Q: The target is a TraR/DksA family transcriptional regulator from an Aquabacterium species: MSVNTVAGQPEHLTPAHLEALRQRMQAQVDELVARDAALRTQLSSEASATANNFLAGAEGALNNESDEEAVALLHHEQGELAALNDALARMRSGHYGWCGACGEAISAARLDAVPEARLCIQCQDASEHLRPG

The starting binder is an antibody Fv: VH: EVQLVESGGGLVQPGGSLRLSCAASGFTFNGLGMHWVRQAPGKGLEWVASINLHSGSASYADSVKGRFTISADTSKNTAYLQMNSLRAEDTAVYYCARLAVVSDPFYPGYPSLFLDYWGQGTLVTVSS VL: DIQMTQSPSSLSASVGDRVTITCRASQSIDDYLAWYQQKPGKAPKLLIYSADTLASGVPSRFSGSRSGTDFTLTISSLQPEDFATYYCQQDFPRPLTFGQGTKVEIK

Backbone model:
Amino acid sequence: MSVNTVAGQPEHLTPAHLEALRQRMQAQVDELVARDAALRTQLSSEASATANNFLAGAEGALNNESDEEAVALLHHEQGELAALNDALARMRSGHYGWCGACGEAISAARLDAVPEARLCIQCQDASEHLRPG
Amino acid sequence: EVQLVESGGGLVQPGGSLRLSCAASGFTFNGLGMHWVRQAPGKGLEWVASINLHSGSASYADSVKGRFTISADTSKNTAYLQMNSLRAEDTAVYYCARLAVVSDPFYPGYPSLFLDYWGQGTLVTVSS
Amino acid sequence: DIQMTQSPSSLSASVGDRVTITCRASQSIDDYLAWYQQKPGKAPKLLIYSADTLASGVPSRFSGSRSGTDFTLTISSLQPEDFATYYCQQDFPRPLTFGQGTKVEIK
């Protein structure tokens, strides 16, 4: 009941399996939110502002190496958090478990390893090697 | 430049068959996917089929499943749509389009997907 | 399946007008929405991807935005070449769902 089972869910994902994945992802979200808060208490006000900026490249040049490492980690964790929240939204809407590129079901093994995956392993591998032209 | 050119359309009787081709240039055909999208006269866009260019896995709209087959030949930089058991409602301009991927610089494992290049289309008319 | 409902289905406008087209998803699709422009007899052309990012070569008068499941395409000052049909499209969860289109006509 806590997992949407409307038409379009892959047959290989039982309601119990979906709920286990949902709980894992929610725990990961909670952990990332806590880590974000902890990292920000260690940063200068300039470094904290840089971590919030999507355009944080060269503009965010920082005064010490510790802040630079923390800001890079915060940016990565913000991306991971967005992906997890999107996957949880796909579960609520009944659209979880399908590859966005080819339309095939994402394997249970892949979802067990990367619950937030939007692509099957084949499409993900192709996307990481794709070049225009 | 990236170009997609469809061919193979024409007039066919109901129950007949046609094979459409989509020739690609200006990019390596080893990308994620190619899609066929059709547009009936005076109507909107309807997705028809997709193929993953690496795995060969294919997906189809319910309206064509079992009648149409998408395929690709990466050595010729060409995708195909085999259309069998054609019906009057299959009358449309058929476009091929390239799937584009944009990686998130902070979480590249979660890319954005969209159709960045389209061919000019080939008309399929199914009439009795 | 996700349905994309565009509104309005058509509108009449003058050069220089601000035009707003809305696309509503029947379910959450995050930012995975694109906008396309299609002129009569031509293929669709990508305008915006990821809800708000302009494709290369698209004039800055075009913009996109999202509020929940509502997505908006805005043309800040309509030009003669902008009279066309506009489609929204999402690629998730499987594979492509298009809106029914919005025809922008000269008044």

How does it sit?

A: The structures and binding changes described here are all computed, not measured. Residues are numbered sequentially along each chain, without an antibody numbering scheme.

In CDR-H3, VH Phe106, Tyr107 and Tyr110 lie along the target helix carrying His75, Ala83 and Asp86, while VH Pro111 and Leu113 meet the loop around target Arg118. CDR-H1 touches the helix near target Ser127, and CDR-H2 reaches target Cys102, Glu104 and Ala126. VL contacts target Asp86, Arg90, Ser93, His95 and Arg118.

Q: I need a binder at least as good as this one. Does VH Y110W clear that bar?

A: No, it is predicted to fall short. VH Tyr110 rests against target Ala83, Asp86, Glu116 and Arg118, and hydrogen-bonds to Asp86 and Arg90. The tryptophan variant has no reliable pose, so its contacts are unknown, but the larger ring may not fit between helix and loop.

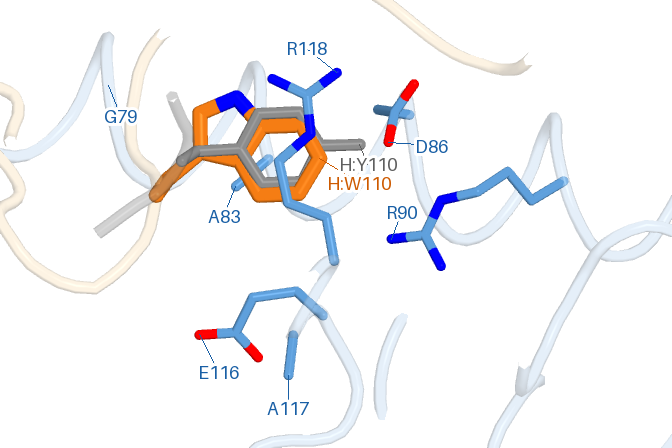
VH Y110W near target Ala83, Asp86, Arg90 and Arg118, with the old side chain gray, the new one orange and target residues blue. Dashes in these pictures mark polar contacts in a single prediction; the discussion ignores those that don't recur across predictions.

Q: Does VH L32F weaken binding?

A: Yes, the prediction is weaker binding. VH Leu32, in CDR-H1, nestles against target Cys123, Ala126 and Ser127. The variant cannot be placed with confidence; perhaps a rigid ring is too bulky so close to the helix.

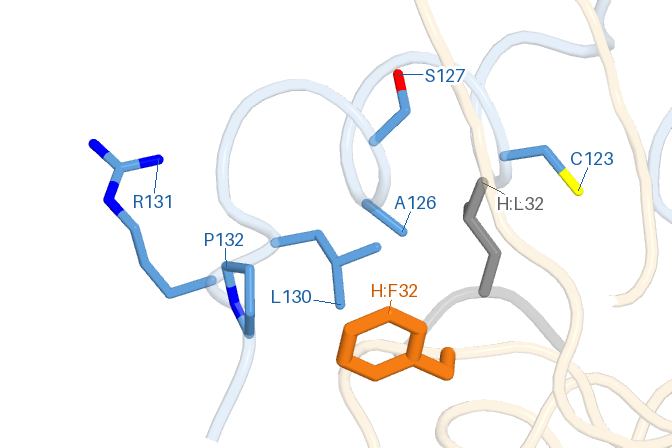
VH L32F, laid onto the earlier design's pose, near target Cys123, Ala126 and Ser127.

Q: Would VH P111F with VL D91Y make the binder better?

A: Probably not; it looks worse in the model. VH Pro111 touches target Leu119 and makes a backbone hydrogen bond to Arg118, which also forms a salt bridge with VL Asp91 in CDR-L3. The variant's pose is uncertain. Losing that charge pair is a plausible cost, but neither edit can be blamed alone.

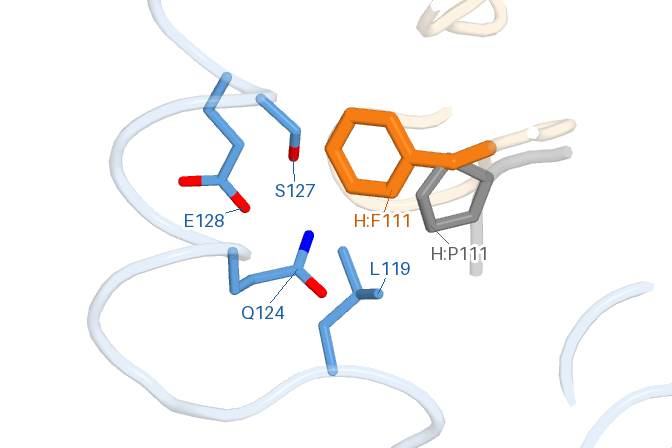
VH P111F, laid onto the earlier design's pose, near target Leu119, Gln124 and Ser127.

Q: Does VH G26K at least match the working design?

A: Yes, it is predicted to match it, and the working design stays as it is. Neither glycine nor lysine at this CDR-H1 position keeps a steady contact with the target, so the added charge apparently finds no partner.

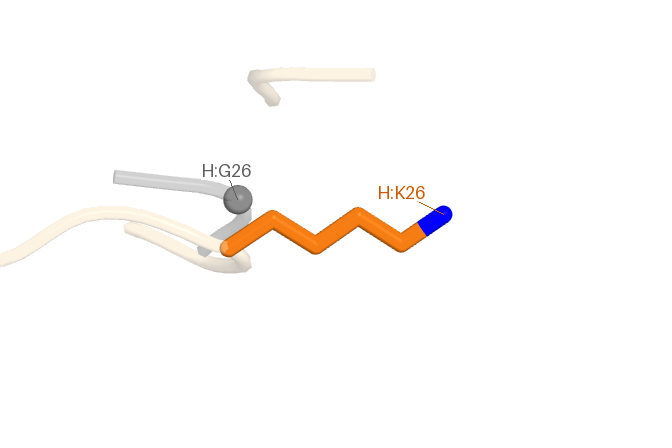
VH G26K, with the old binder laid onto the new pose and no target residue close enough to draw.

Q: Does VL Y32N make this a weaker binder?

A: No, a far stronger one by prediction, and it becomes the working design. In CDR-L1, the tyrosine leans on target Asp86 and Arg118, whereas asparagine hydrogen-bonds to both. A small amide that can donate and accept hydrogen bonds seems to suit this charged patch better than a ring.

CDR-H3 adjusts too. VH Pro108 gains a backbone hydrogen bond to target Gln124, and VH Tyr110 picks up target Ala82 while giving up its hydrogen bonds to Asp86 and Arg90.

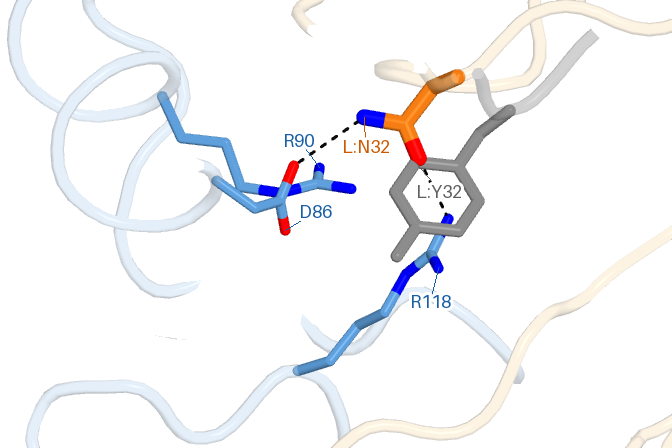
VL Y32N with target Asp86, Arg90 and Arg118.

Q: Would VH H54W improve the binder?

A: Probably not; predicted binding looks unchanged, and the edit is set aside. Histidine and tryptophan at this CDR-H2 position both touch target Ala126, so the larger ring fits without finding a new partner.

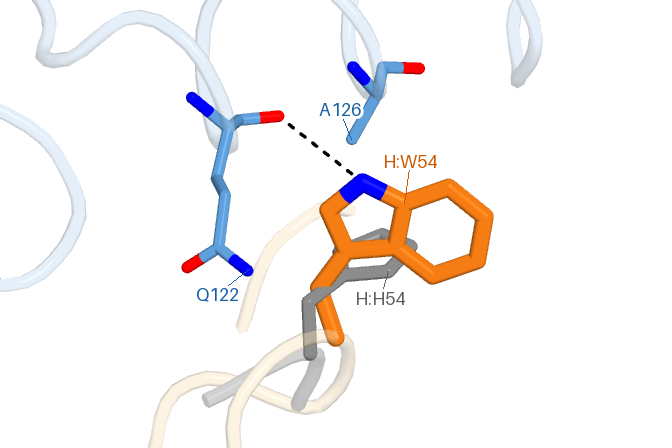
VH H54W with target Gln122 and Ala126.

Q: Does VH N30L hold level with the working design?

A: Yes, it is expected to match it, and is not adopted. The CDR-H1 asparagine only grazes target Leu130, and leucine only grazes Leu130 and Arg131, probably too lightly for its hydrophobicity to help. A new contact between VL Phe92 and target Ala89 brings no evident gain.

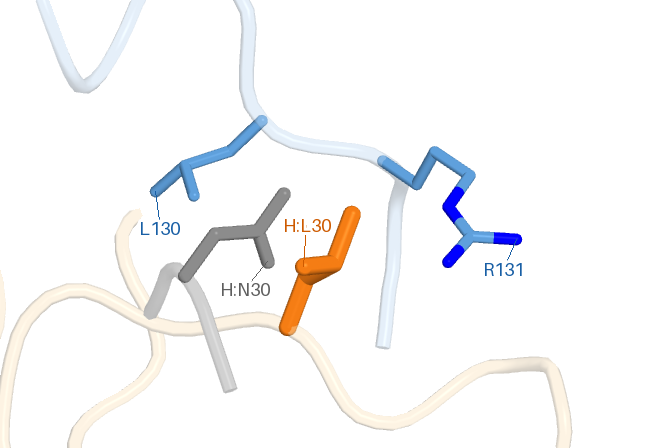
VH N30L, with the old binder laid onto the new pose, near target Leu130 and Arg131.

Q: Do VH Y107L and VL R94M together weaken binding?

A: Yes, it is predicted to be far weaker. VH Tyr107 covers target His76, Gly79, Glu80 and Ala83 and hydrogen-bonds to Glu116. VL Arg94, in CDR-L3, hydrogen-bonds to the backbone of target Ala101. No dependable pose emerges for the variant. Neither new side chain can supply those bonds, and leucine lacks the broad ring, but the loss cannot be divided between the edits.

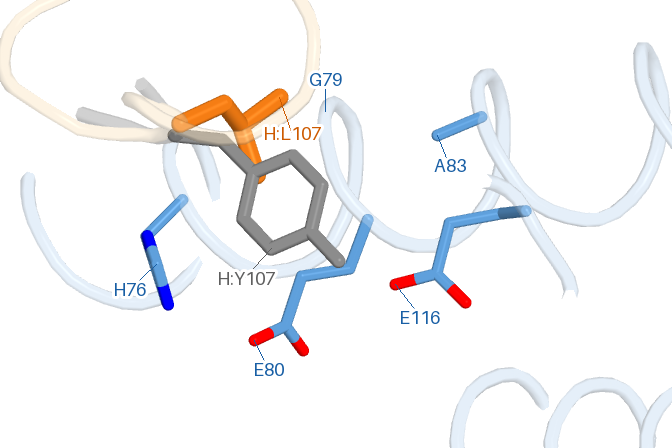
VH Y107L with target His76, Gly79, Glu80, Ala83 and Glu116.

Q: Would VH F106L help?

A: Probably not; the prediction looks worse. Both side chains touch target His75. The leucine variant even adds a backbone hydrogen bond to target His76, and VL Phe92 reaches target Ala89, so the contacts alone do not explain the drop. A flat ring may simply pair better with histidine.

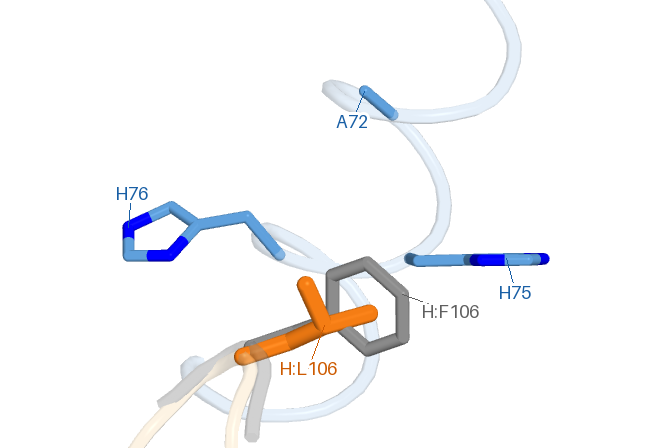
VH F106L with target Ala72, His75 and His76.

Q: Does VL F92V keep up with the working design?

A: No, it falls far short in the model. In CDR-L3, VL Phe92 lies against target Arg90 and His95 and makes a backbone hydrogen bond to Arg90. Valine merely brushes target Arg118, and the binder shifts.

VH Tyr110 regains its bond to target Asp86 and VH Pro111 presses on Arg118, but VH contacts with target Ala82, Gln124 and Ser127 are lost. The ring seems to brace the whole arrangement in a way a short, branched side chain cannot.

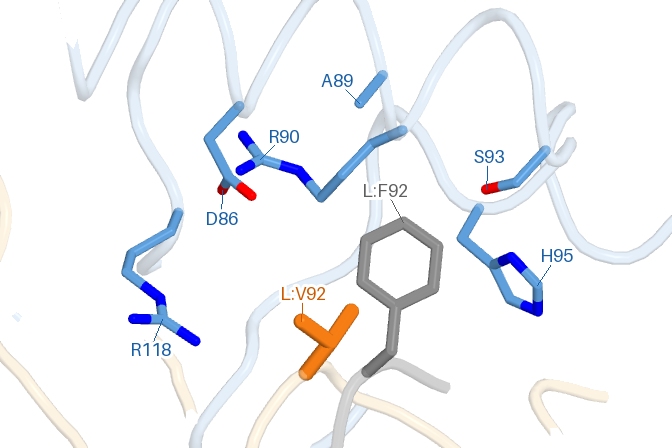
VL F92V with target Arg90, His95 and Arg118.

Q: Does VH P111H make the binder weaker?

A: No, it is predicted to be stronger, and joins the working design. Histidine keeps the proline's contact with target Leu119 and extends to Gln124, while VH His54 now meets target Gln122. Backbone hydrogen bonds from VH positions 111 and 108, to target Arg118 and Gln124 respectively, disappear.

A polar ring may suit a site shared by leucine and glutamine. Phenylalanine here came only alongside VL D91Y, so that result does not show whether the polarity is needed.

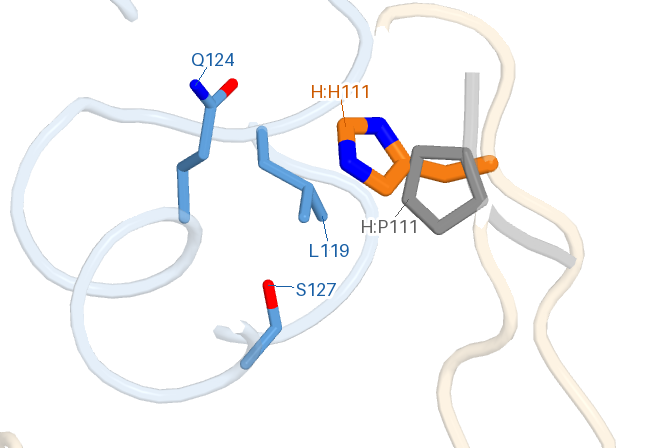
VH P111H with target Leu119, Gln124 and Ser127.

Q: Would VH S55D be an improvement?

A: Probably not; computed binding looks far worse. The CDR-H2 serine lightly touches target Cys102, while aspartate holds no steady contact, and VL Asp30 loses touch with target Ala89. These small changes hardly explain so large a drop. Repulsion from target Glu104 in the same loop is one possibility.

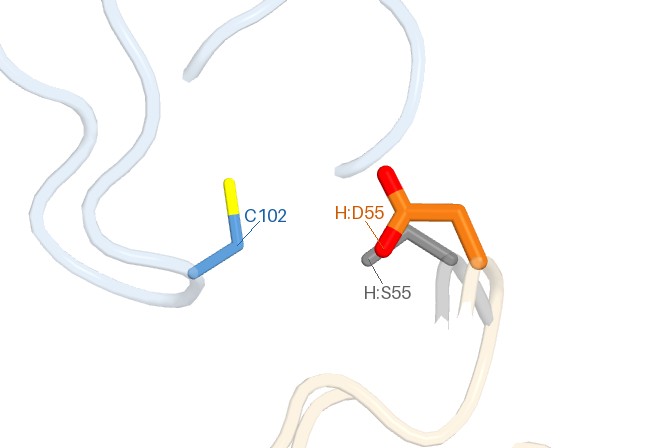
VH S55D with target Cys102.

Q: Does VH H54W with VL P93Y clear the bar of the working design?

A: Yes, the pair is predicted to surpass it, and both edits are kept. Each holds its old partner: target Gln122 for VH Trp54 and target His95 for VL Tyr93 in CDR-L3. Next door, VL Arg94 gains a hydrogen bond to the backbone of target Cys102, while VL Asp30 leaves target Ala89.

Replacing proline may let CDR-L3 settle closer. VH H54W alone was neutral, which hints at the tyrosine, but that was before VH P111H, so the credit stays with the pair.

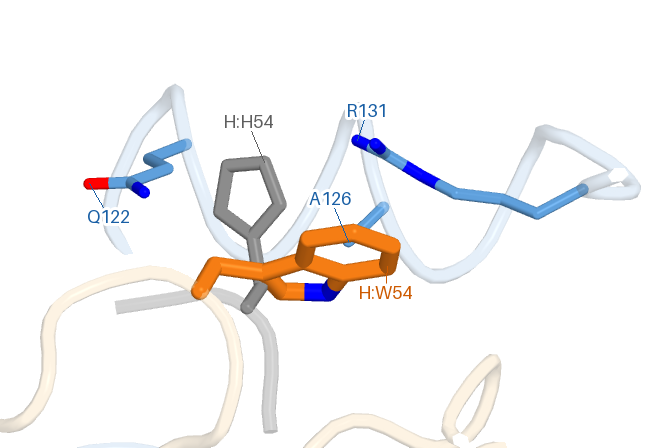
VH H54W with target Gln122, Ala126 and Arg131.

Q: Does VH F106Y weaken binding?

A: No, predicted binding is about the same, and phenylalanine stays. Tyrosine keeps the ring against target His75 and adds a hydrogen bond to it, which may only repay the loss of bonds to water. Together with the leucine result, this suggests that the ring is what counts.

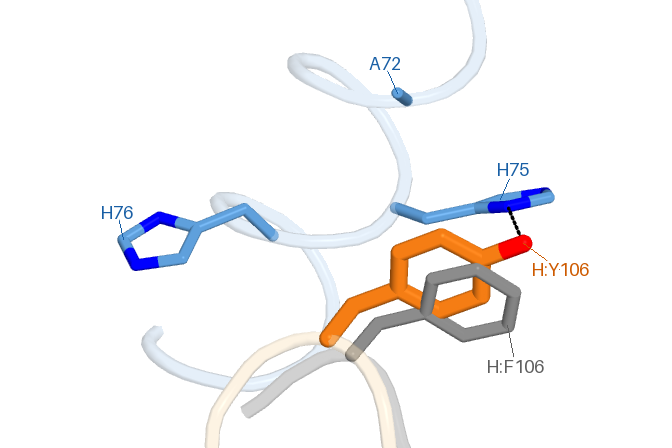
VH F106Y with target Ala72, His75 and His76.

Q: Would VL N32R with VL F92M make the binder better?

A: Probably not; the modelled result looks worse. VL Asn32 by now hydrogen-bonds to target Asp86 and Arg90, whereas arginine loses those bonds and puts positive charge near target Arg118. Methionine touches target Asp86, giving up the phenylalanine's hold on Ala89 and Arg90.

VH Tyr110, VL Tyr93 and VL Arg94 gain contacts, but VH contacts with target Ala101, Cys102 and Gln124 are lost. Repulsion, the missing ring or both could be responsible.

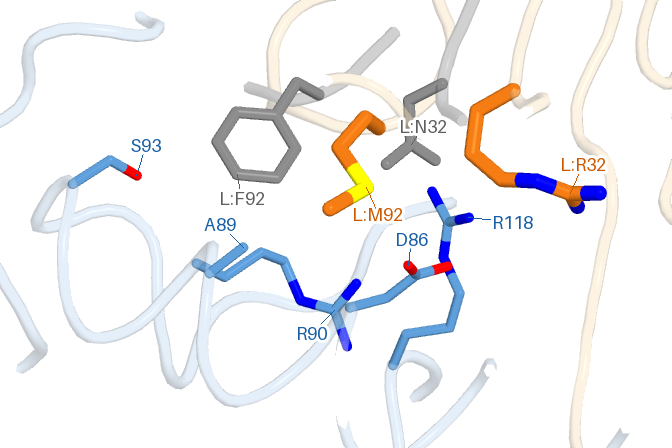
VL F92M and VL N32R with target Asp86, Ala89, Arg90 and Arg118.

Q: Is VH Y110F at least as good as the working design?

A: Yes, it is predicted to match it, and tyrosine is retained. Both rings rest on target Ala82 and Ala83, and phenylalanine also touches Asp86. The hydroxyl makes no hydrogen bond to the target in this design, which probably explains why it is dispensable.

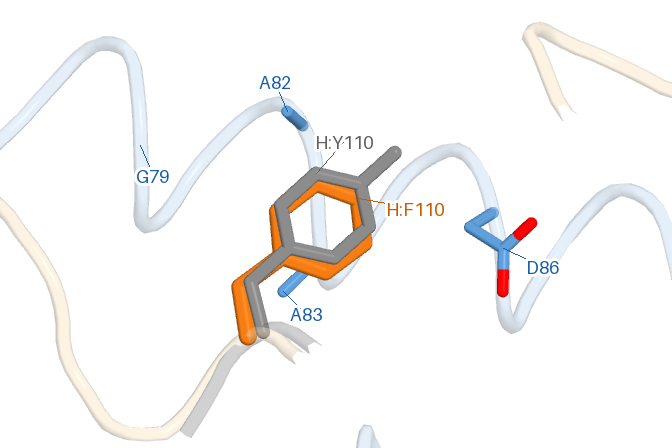
VH Y110F with target Gly79, Ala82, Ala83 and Asp86.

Q: Which design comes out best overall?

A: The one carrying VH H54W, VH P111H, VL Y32N and VL P93Y. It has a confidently modelled interface and is predicted to bind far better than the start. Its sequence is: VH: EVQLVESGGGLVQPGGSLRLSCAASGFTFNGLGMHWVRQAPGKGLEWVASINLWSGSASYADSVKGRFTISADTSKNTAYLQMNSLRAEDTAVYYCARLAVVSDPFYPGYHSLFLDYWGQGTLVTVSS VL: DIQMTQSPSSLSASVGDRVTITCRASQSIDDNLAWYQQKPGKAPKLLIYSADTLASGVPSRFSGSRSGTDFTLTISSLQPEDFATYYCQQDFYRPLTFGQGTKVEIK

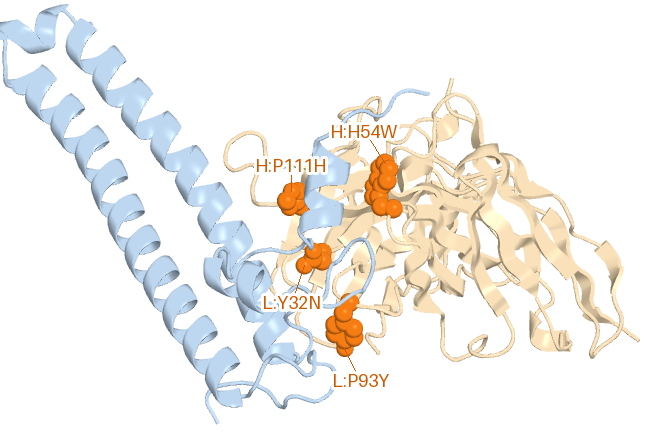
The final complex, with the target pale blue, the binder pale orange and side chains that differ from the start as orange spheres.

Q: What does this target want from a binder?

A: The predictions favor aromatic rings along its helix from His75 to Arg90: phenylalanine or tyrosine at VH 106 and VH 110, and phenylalanine at VL 92. For the charged patch of target Asp86, Arg90 and Arg118, they favor a small, neutral hydrogen-bonding residue, asparagine, at VL 32. Histidine at VH 111 suits target Leu119 and Gln124, and VH Trp54 with VL Tyr93 helps as a pair.

VH Tyr107, VL Asp91 and VL Arg94 look worth preserving, though each was changed only alongside another edit. The predictions argue against larger rings at VH 32 and VH 110, aspartate at VH 55, losing the ring at VH 106 or VL 92, and possibly positive charge beside target Arg118. Edits at the fringe, VH 26 and VH 30, are expected to change little.